Interviewer: What is the target, and where does the antibody meet it?

Designer: It is an ESAT-6-like protein from Eubacteriales, possibly a single domain of it. The site is a helical surface where acidic side chains mix with lysines and with polar and nonpolar residues. All the structures and binding outcomes here are computed predictions, not measurements.

Interviewer: The target sequence is: MNIKVDLTQLGETIKVYDTAVNDIKTAFSDLDSAINTLKSTDWKSGASRQYFSTYDDSWKQNMIRQQEILEHLKSCLEYARTEYEAVYGKVNTLGQNI

The starting antibody Fv, numbered sequentially along each chain, is: VH: QVQLQQSDAELVKPGASVKISCKASGYTFVFNEMHWVKQKPEQGLEWIGYINPLNGYTKYNEKFKGKATLTADKSSSTAYMQLNSLTSEDSAVYFCKMGNGRYWGQGTTLTVSS VL: DIVMTQSQKFMSTSLGNRVSVTCKASQNIIKKLAWFQQKPGQSPKTLIYSASNRRSGVPDRFTGSGSGTDFTLTINNVQSEDLAEYFCQQDFWTPYTFGGGTKLEIK

Predicted starting complex, target first:
Amino acid sequence: MNIKVDLTQLGETIKVYDTAVNDIKTAFSDLDSAINTLKSTDWKSGASRQYFSTYDDSWKQNMIRQQEILEHLKSCLEYARTEYEAVYGKVNTLGQNI
Amino acid sequence: QVQLQQSDAELVKPGASVKISCKASGYTFVFNEMHWVKQKPEQGLEWIGYINPLNGYTKYNEKFKGKATLTADKSSSTAYMQLNSLTSEDSAVYFCKMGNGRYWGQGTTLTVSS
Amino acid sequence: DIVMTQSQKFMSTSLGNRVSVTCKASQNIIKKLAWFQQKPGQSPKTLIYSASNRRSGVPDRFTGSGSGTDFTLTINNVQSEDLAEYFCQQDFWTPYTFGGGTKLEIK
């Protein structure tokens, strides 16, 4: 059985996953900001009204649902981080408190 | 265009609490965490924490746990930071900023006068 | 905590010159670094995000470079309005720490 838990590698993996979740959330917020900027321009037509209605009623609502999923994953990653940091702190403290 | 408008400067006595507001416009409020930053003269910047307005989740710098409480009101697109048990060490300028770091509020000066 | 170090607290230069402000992270932060400009009495202004991406409206004489642990903000053709303090911040892992700042003086 080769079950070796490398606490350093586990910590790095959690950080990489947390960063990836944050990057996805940032992409959603950047798209939303760009759409809101476009809404403030003089592009006002039947086509533009339908495009913004489709965004508000469909795409934005889908992005909100995706954000809820990403927030759940992020909460799991924060829990894992908390457990990792508690274990790492106990190991270091025992090494010092002899 | 994104704007973060913070509440006015506060002058308070030690031991009091204050609540600083940050009203967001120009983006969908629930898509971005709201972060809070402390700046004391000559001491630079410290990250306090963030709130996710979608679900109310908060993360704090350990240094500010118990000192700061972050909340958000989705209906008004406004984030709040309450600072408790104020001392002269809490005198600073406090900023809100969007989580991606691209936009900052104008700052709220807090003076705790003993 | 990830420590962000800006080793030079003060830099002095002349109009038209190039200056480089450095920022070093205590561990690999990939490219999760931002640069801010703060003029006296004002809030910080974002110049660069993700190490090298210039924020809209920021002059192209500002460039960011680096990855991993060593990052640089380069200001080409320094102008008088560039008199400010410059900070880095990592947004890789909480707490999202700042560098100590570098004050740029124009002589």

The best design so far serves as the template. What does VH R102Y, in CDR-H3, do?

Designer: Predicted affinity decreases, so the template stays. VH Arg102 forms a salt bridge with target Asp30, whereas tyrosine only grazes target Thr26. A neutral ring probably cannot make up for the lost charge pairing.

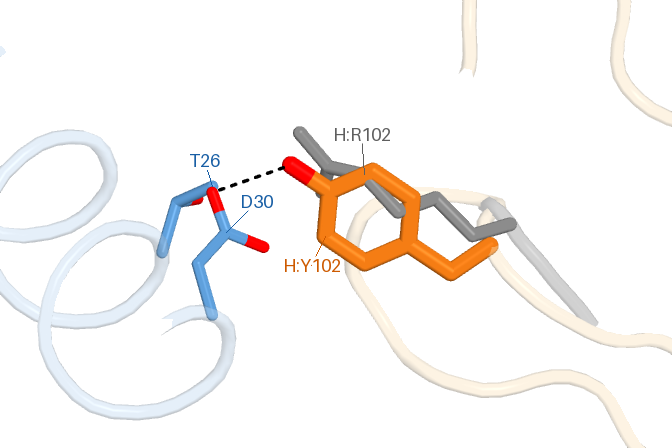
VH R102Y, with the old side chain in gray, the new one in orange, and target Thr26 and Asp30 in blue. Only one of the repeated predictions is pictured each time, with dashes for its possible hydrogen bonds; the text counts only contacts that most of the models share.

Interviewer: What about VL S50N, in CDR-L2?

Designer: This design is predicted to bind more tightly and becomes the template. Neither serine nor asparagine keeps a lasting contact with the target here, so the contacts do not explain the gain.

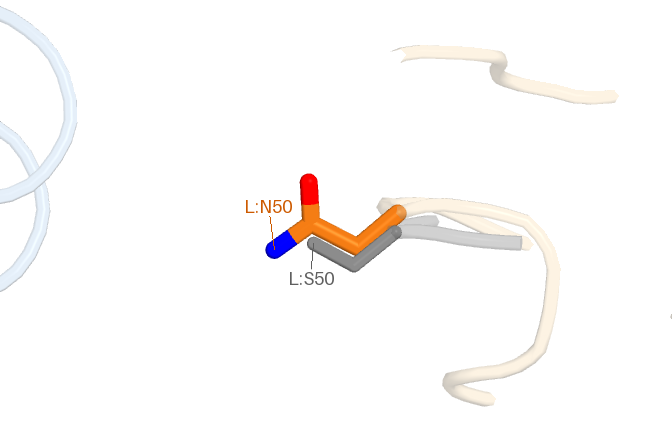
VL S50N, with no target residue close enough to be drawn.

Interviewer: How does VL W93E, in CDR-L3, fare?

Designer: Predicted affinity is lower, and tryptophan stays. VL Trp93 lies against target Lys15, Asp18 and Arg81, while glutamate merely brushes Lys15. Elsewhere, VH Phe31 gains contact with target Lys60. The likely costs are losing a broad aromatic surface and bringing a negative charge near target Asp18.

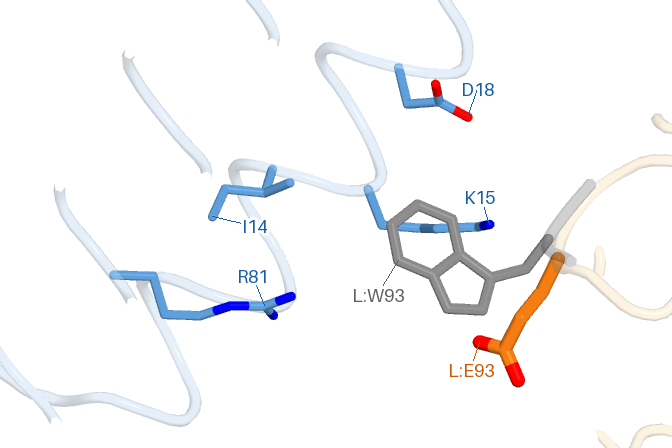
VL W93E with target Ile14, Lys15, Asp18 and Arg81.

Interviewer: And VH F31S, in CDR-H1?

Designer: Predicted affinity decreases sharply, so the change is dropped. VH Phe31 nestles against target Ser29, Asp32, Met63, Ile64 and Gln67. With serine, the antibody cannot be placed reliably, so its contacts are unknown. The ring plausibly anchors the interface on a partly nonpolar patch that a small polar side chain cannot cover.

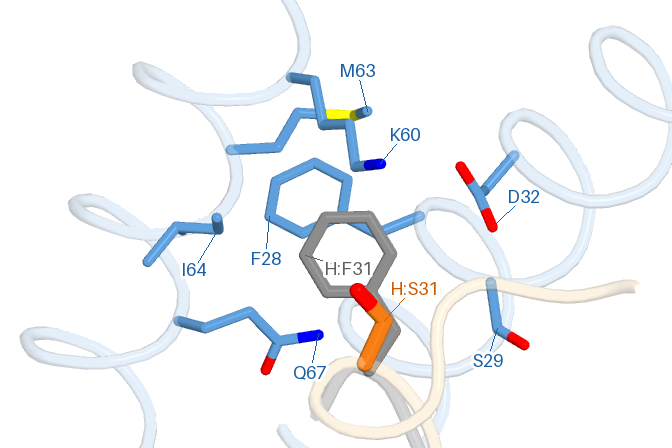
VH F31S laid onto the earlier design's pose, with target residues including Phe28, Ser29, Met63 and Ile64.

Interviewer: What happens with VL F92V, in CDR-L3?

Designer: Predicted affinity is about the same, and the template keeps phenylalanine. Both side chains rest against target Lys15, which suggests this contact needs no ring. VL Asn28 gains hydrogen bonds with target Glu12 and Lys15, while VL Trp93 loses touch with target Asp18.

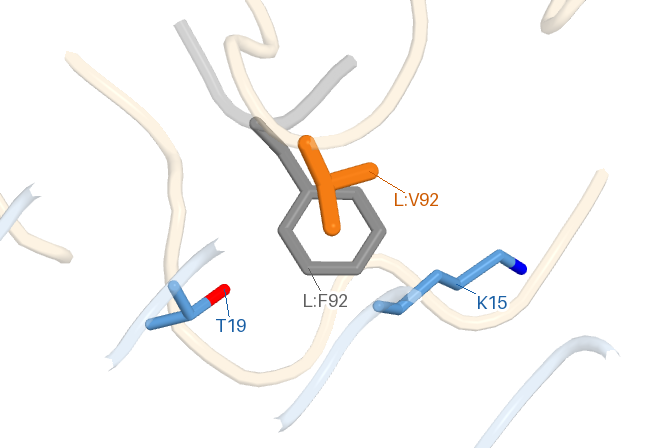
VL F92V with target Lys15 and Thr19.

Interviewer: What does VH L54K do in CDR-H2?

Designer: Predicted affinity increases, and the change is carried forward. Leucine sits against target Gln67 and Glu68. Lysine keeps the Glu68 contact, hydrogen-bonds to Gln67 and forms a salt bridge with target Glu71. Its long chain and charged tip seem to suit this acidic patch, despite the nearby positive charge of target Lys25. Among other adjustments, VH Met98 now meets target Ser29.

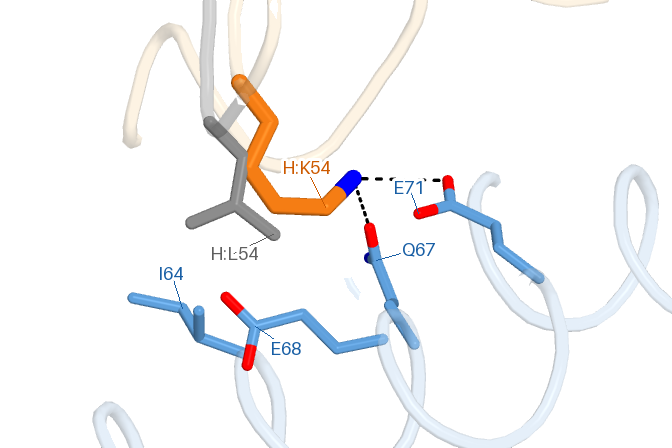
VH L54K with target Ile64, Gln67, Glu68 and Glu71.

Interviewer: How about VH E33D/VL K32R, in CDR-H1 and CDR-L1?

Designer: Predicted affinity is higher, and both changes enter the template. The shorter VH Asp33 keeps the salt bridge to target Lys25 without glutamate's close approach to target Glu71. VL Arg32, like the lysine before it, touches target Thr19 and pairs with Asp23. VH Phe31 also gains contact with target Ser29. Reduced repulsion between acids may help, but neither change is tested alone.

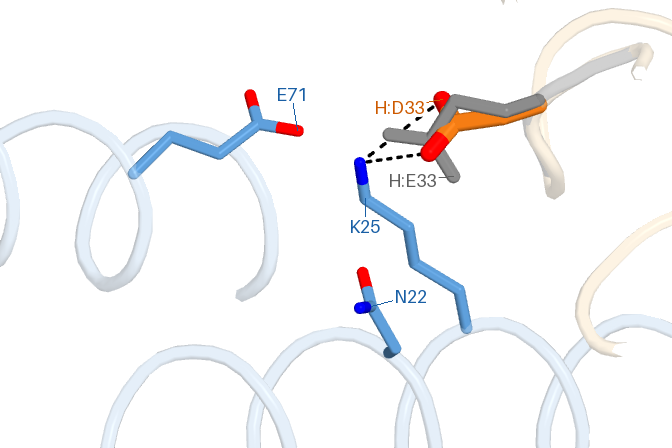
VH E33D with target Asn22, Lys25 and Glu71.

Interviewer: What comes of VH N52T/G99D, in CDR-H2 and CDR-H3?

Designer: The design is predicted to bind far more weakly and is set aside. In the template, VH Asn52 hydrogen-bonds to target Glu71, and VH Gly99 makes no persistent contact. The variant has no dependable binding arrangement. Threonine may lose the hydrogen bond, or aspartate may disturb the loop or repel the acidic surface, but the effects cannot be separated.

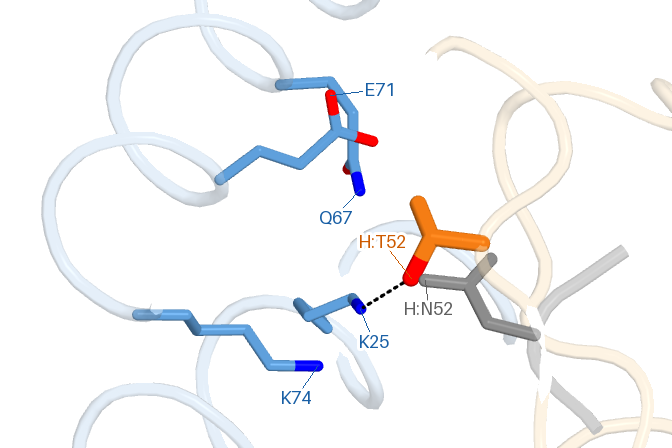
VH N52T with target Lys25, Gln67, Glu71 and Lys74.

Interviewer: And VH R102G/VL F92L?

Designer: Predicted affinity is lower, so neither is kept. Glycine gives up arginine's salt bridge with target Asp30 and its contact with Thr26, while leucine preserves the contact with target Lys15. VH Asn32 and Asn100 lose hydrogen bonds to the target, although VL Arg32 gains a salt bridge to target Asp18. Given the earlier single changes, losing the arginine is the likelier cause.

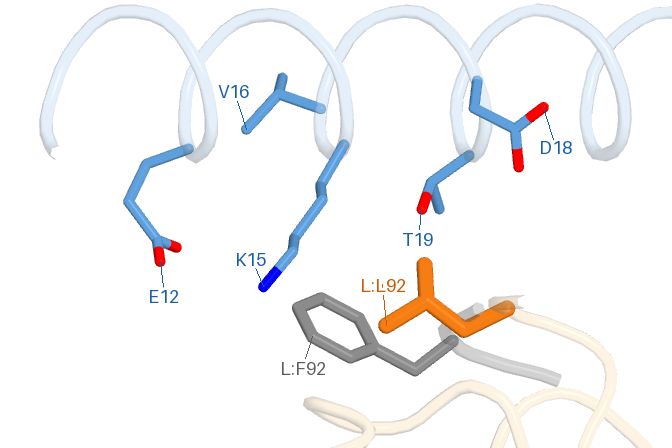
VL F92L with target Glu12, Lys15, Val16, Asp18 and Thr19.

Interviewer: What is the effect of VH K54Y?

Designer: Predicted affinity decreases greatly, and lysine stays. Tyrosine still leans on target Glu68, but has neither the hydrogen bond to Gln67 nor the salt bridge to Glu71. Hydrogen bonds from VH Asn32 to target Thr26 and from VH Asn100 to target Asp23 also disappear. Together with the leucine comparison, this suggests that position 54 benefits more from a positive tip than from bulk.

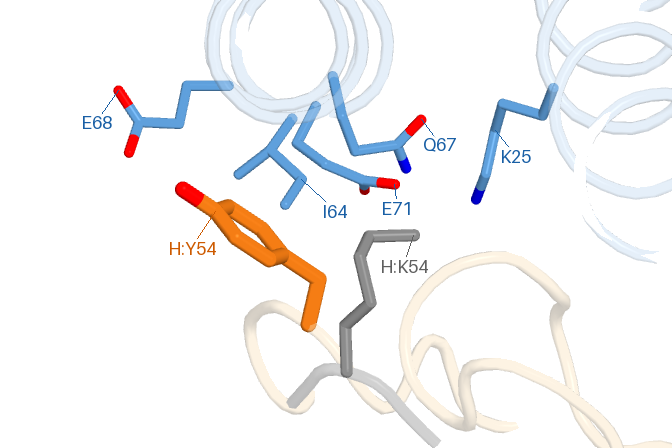
VH K54Y with target Lys25, Ile64, Gln67, Glu68 and Glu71.

Interviewer: How does VH R102N/Y103K, in CDR-H3, compare?

Designer: Its predicted affinity is much lower, leaving the template as it is. VH Arg102 pairs with target Asp30, which VH Tyr103 skims, and neither replacement holds on to the target. VH Asn100 gains contacts, but VH Phe31 loses those with target Ser29 and Gln67. The neighbouring lysine apparently cannot stand in for the arginine, though either change may contribute to the loss.

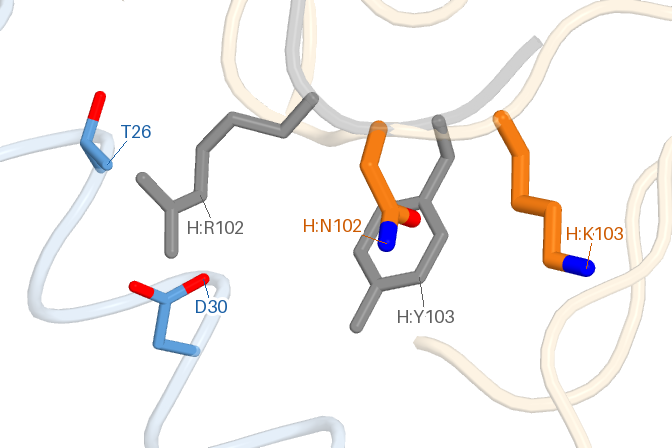
VH R102N/Y103K with target Thr26 and Asp30.

Interviewer: What about VH G99H/VL W93Y?

Designer: Predicted affinity is essentially unchanged, and the template stays. Unlike glycine, VH His99 touches target Asn22 and makes a backbone hydrogen bond with Thr26. VL Tyr93 keeps tryptophan's contact with target Lys15 but not Asp18. Elsewhere, VL Arg55 gains a salt bridge to target Asp30, while VH Asn32 and Asn100 lose hydrogen bonds. Gains and losses may cancel, so neither change is shown to be neutral alone.

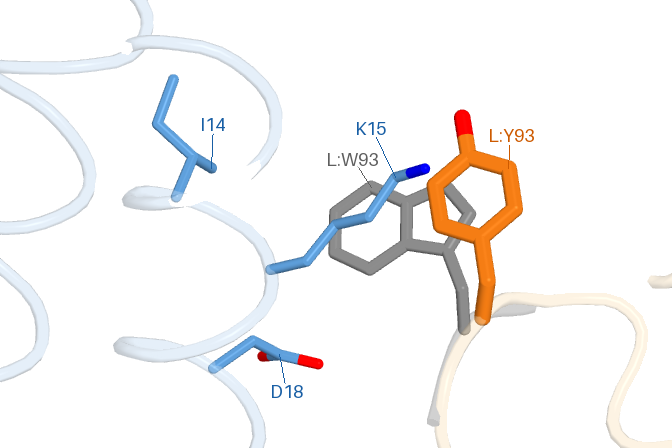
VL W93Y with target Ile14, Lys15 and Asp18.

Interviewer: What does VH G26H/K54Y do, in CDR-H1 and CDR-H2?

Designer: This pair is predicted to bind much more weakly and is not kept. VH Gly26 makes a backbone hydrogen bond with target Asn36, whereas histidine only lightly meets Ser29 and Ser33. VH Tyr54 lies against target Glu71 without lysine's salt bridge. The antibody shifts, gaining contacts with target Lys74, Glu78 and Tyr84 as VH Phe31 loses several of its own. K54Y is already very costly alone, so histidine's share is unclear.

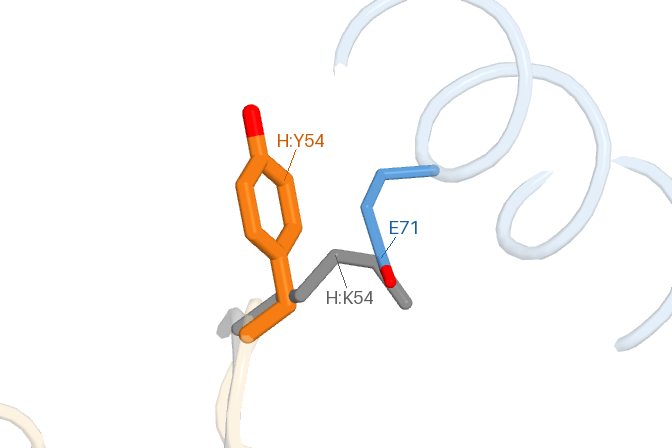
VH K54Y with target Glu71, the old binder laid onto the new pose.

Interviewer: And VL R32P/W93I?

Designer: Predicted affinity decreases, so both are dropped. Proline keeps arginine's contact with target Thr19 but cannot form its salt bridge to Asp23. Isoleucine touches target Lys15 but lacks tryptophan's contact with Asp18. A new hydrogen bond from VL Asn50 to target Asp23 apparently does not compensate. The lost charge, a constrained backbone or the missing ring could each matter.

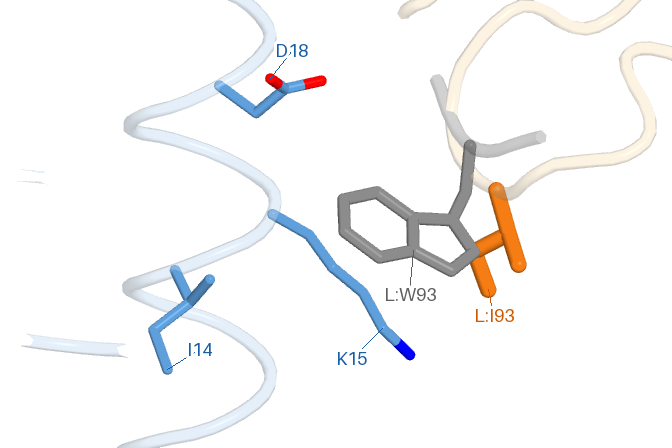
VL W93I with target Ile14, Lys15 and Asp18.

Interviewer: What happens with VH Y27K/M98L, in CDR-H1 and CDR-H3?

Designer: Predicted affinity is far lower, and the template stands. VH Tyr27 has only glancing contacts with target Ser29, Asp32, Ser33 and Asn36, while VH Met98 rests against Ser29. The variant has no trustworthy placement to compare. These modest contacts hardly explain so large a loss, though either residue might help shape its loop.

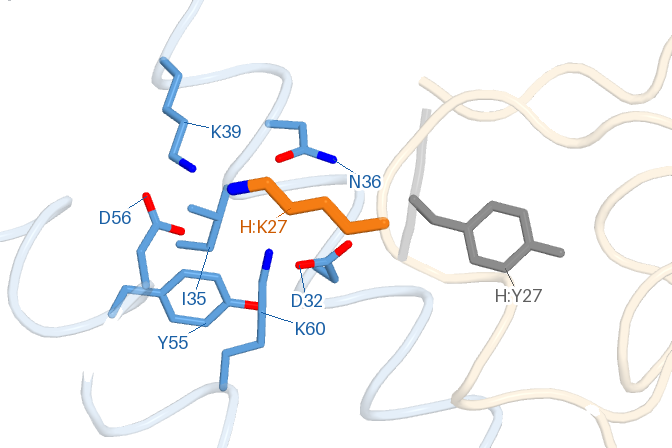
VH Y27K laid onto the earlier design's pose, with target residues including Asp32, Asn36 and Lys60.

Interviewer: Which design is best overall?

Designer: The one carrying VH E33D/L54K and VL K32R/S50N. Its predicted affinity is far higher than that of the start, and its interface is modelled with confidence. Its sequence is: VH: QVQLQQSDAELVKPGASVKISCKASGYTFVFNDMHWVKQKPEQGLEWIGYINPKNGYTKYNEKFKGKATLTADKSSSTAYMQLNSLTSEDSAVYFCKMGNGRYWGQGTTLTVSS VL: DIVMTQSQKFMSTSLGNRVSVTCKASQNIIKRLAWFQQKPGQSPKTLIYNASNRRSGVPDRFTGSGSGTDFTLTINNVQSEDLAEYFCQQDFWTPYTFGGGTKLEIK

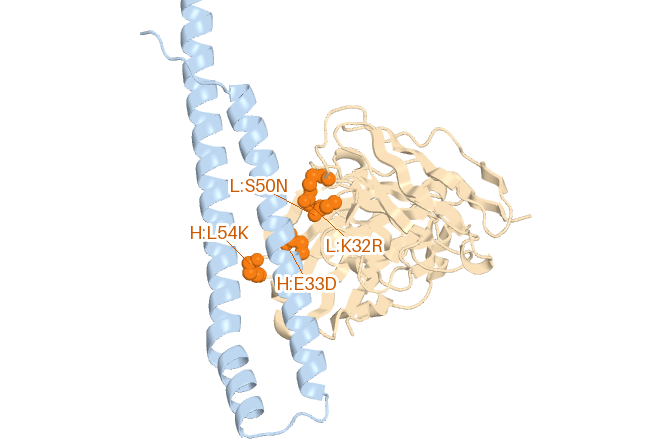
The final complex, with the target in pale blue, the binder in pale orange, and the side chains that differ from the start as orange spheres.

Interviewer: So what does this target want from a binder?

Designer: The predictions favor a hydrophobic anchor supported by well-matched charges. The anchor is the ring of VH Phe31, against target Phe28, Met63 and Ile64. Positive side chains meet the target's acids: VH Lys54 with Glu71, VH Arg102 with Asp30, and VL Arg32 with Asp23. A short acid at VH 33 pairs with target Lys25, though its predicted benefit is seen only alongside VL Arg32. Polar VH Thr28, Asn32, Asn52 and Asn100 add hydrogen bonds.

They also favor an aromatic residue at VL 93 and, for unexplained reasons, asparagine at VL 50, while VL 92 tolerates the smaller valine. They argue against serine at VH 31, removing the positive charge at VH 54 or 102, and placing an acid at VL 93. VH N52T/G99D and VH Y27K/M98L are strongly disfavored as pairs, with the contribution of each change unresolved.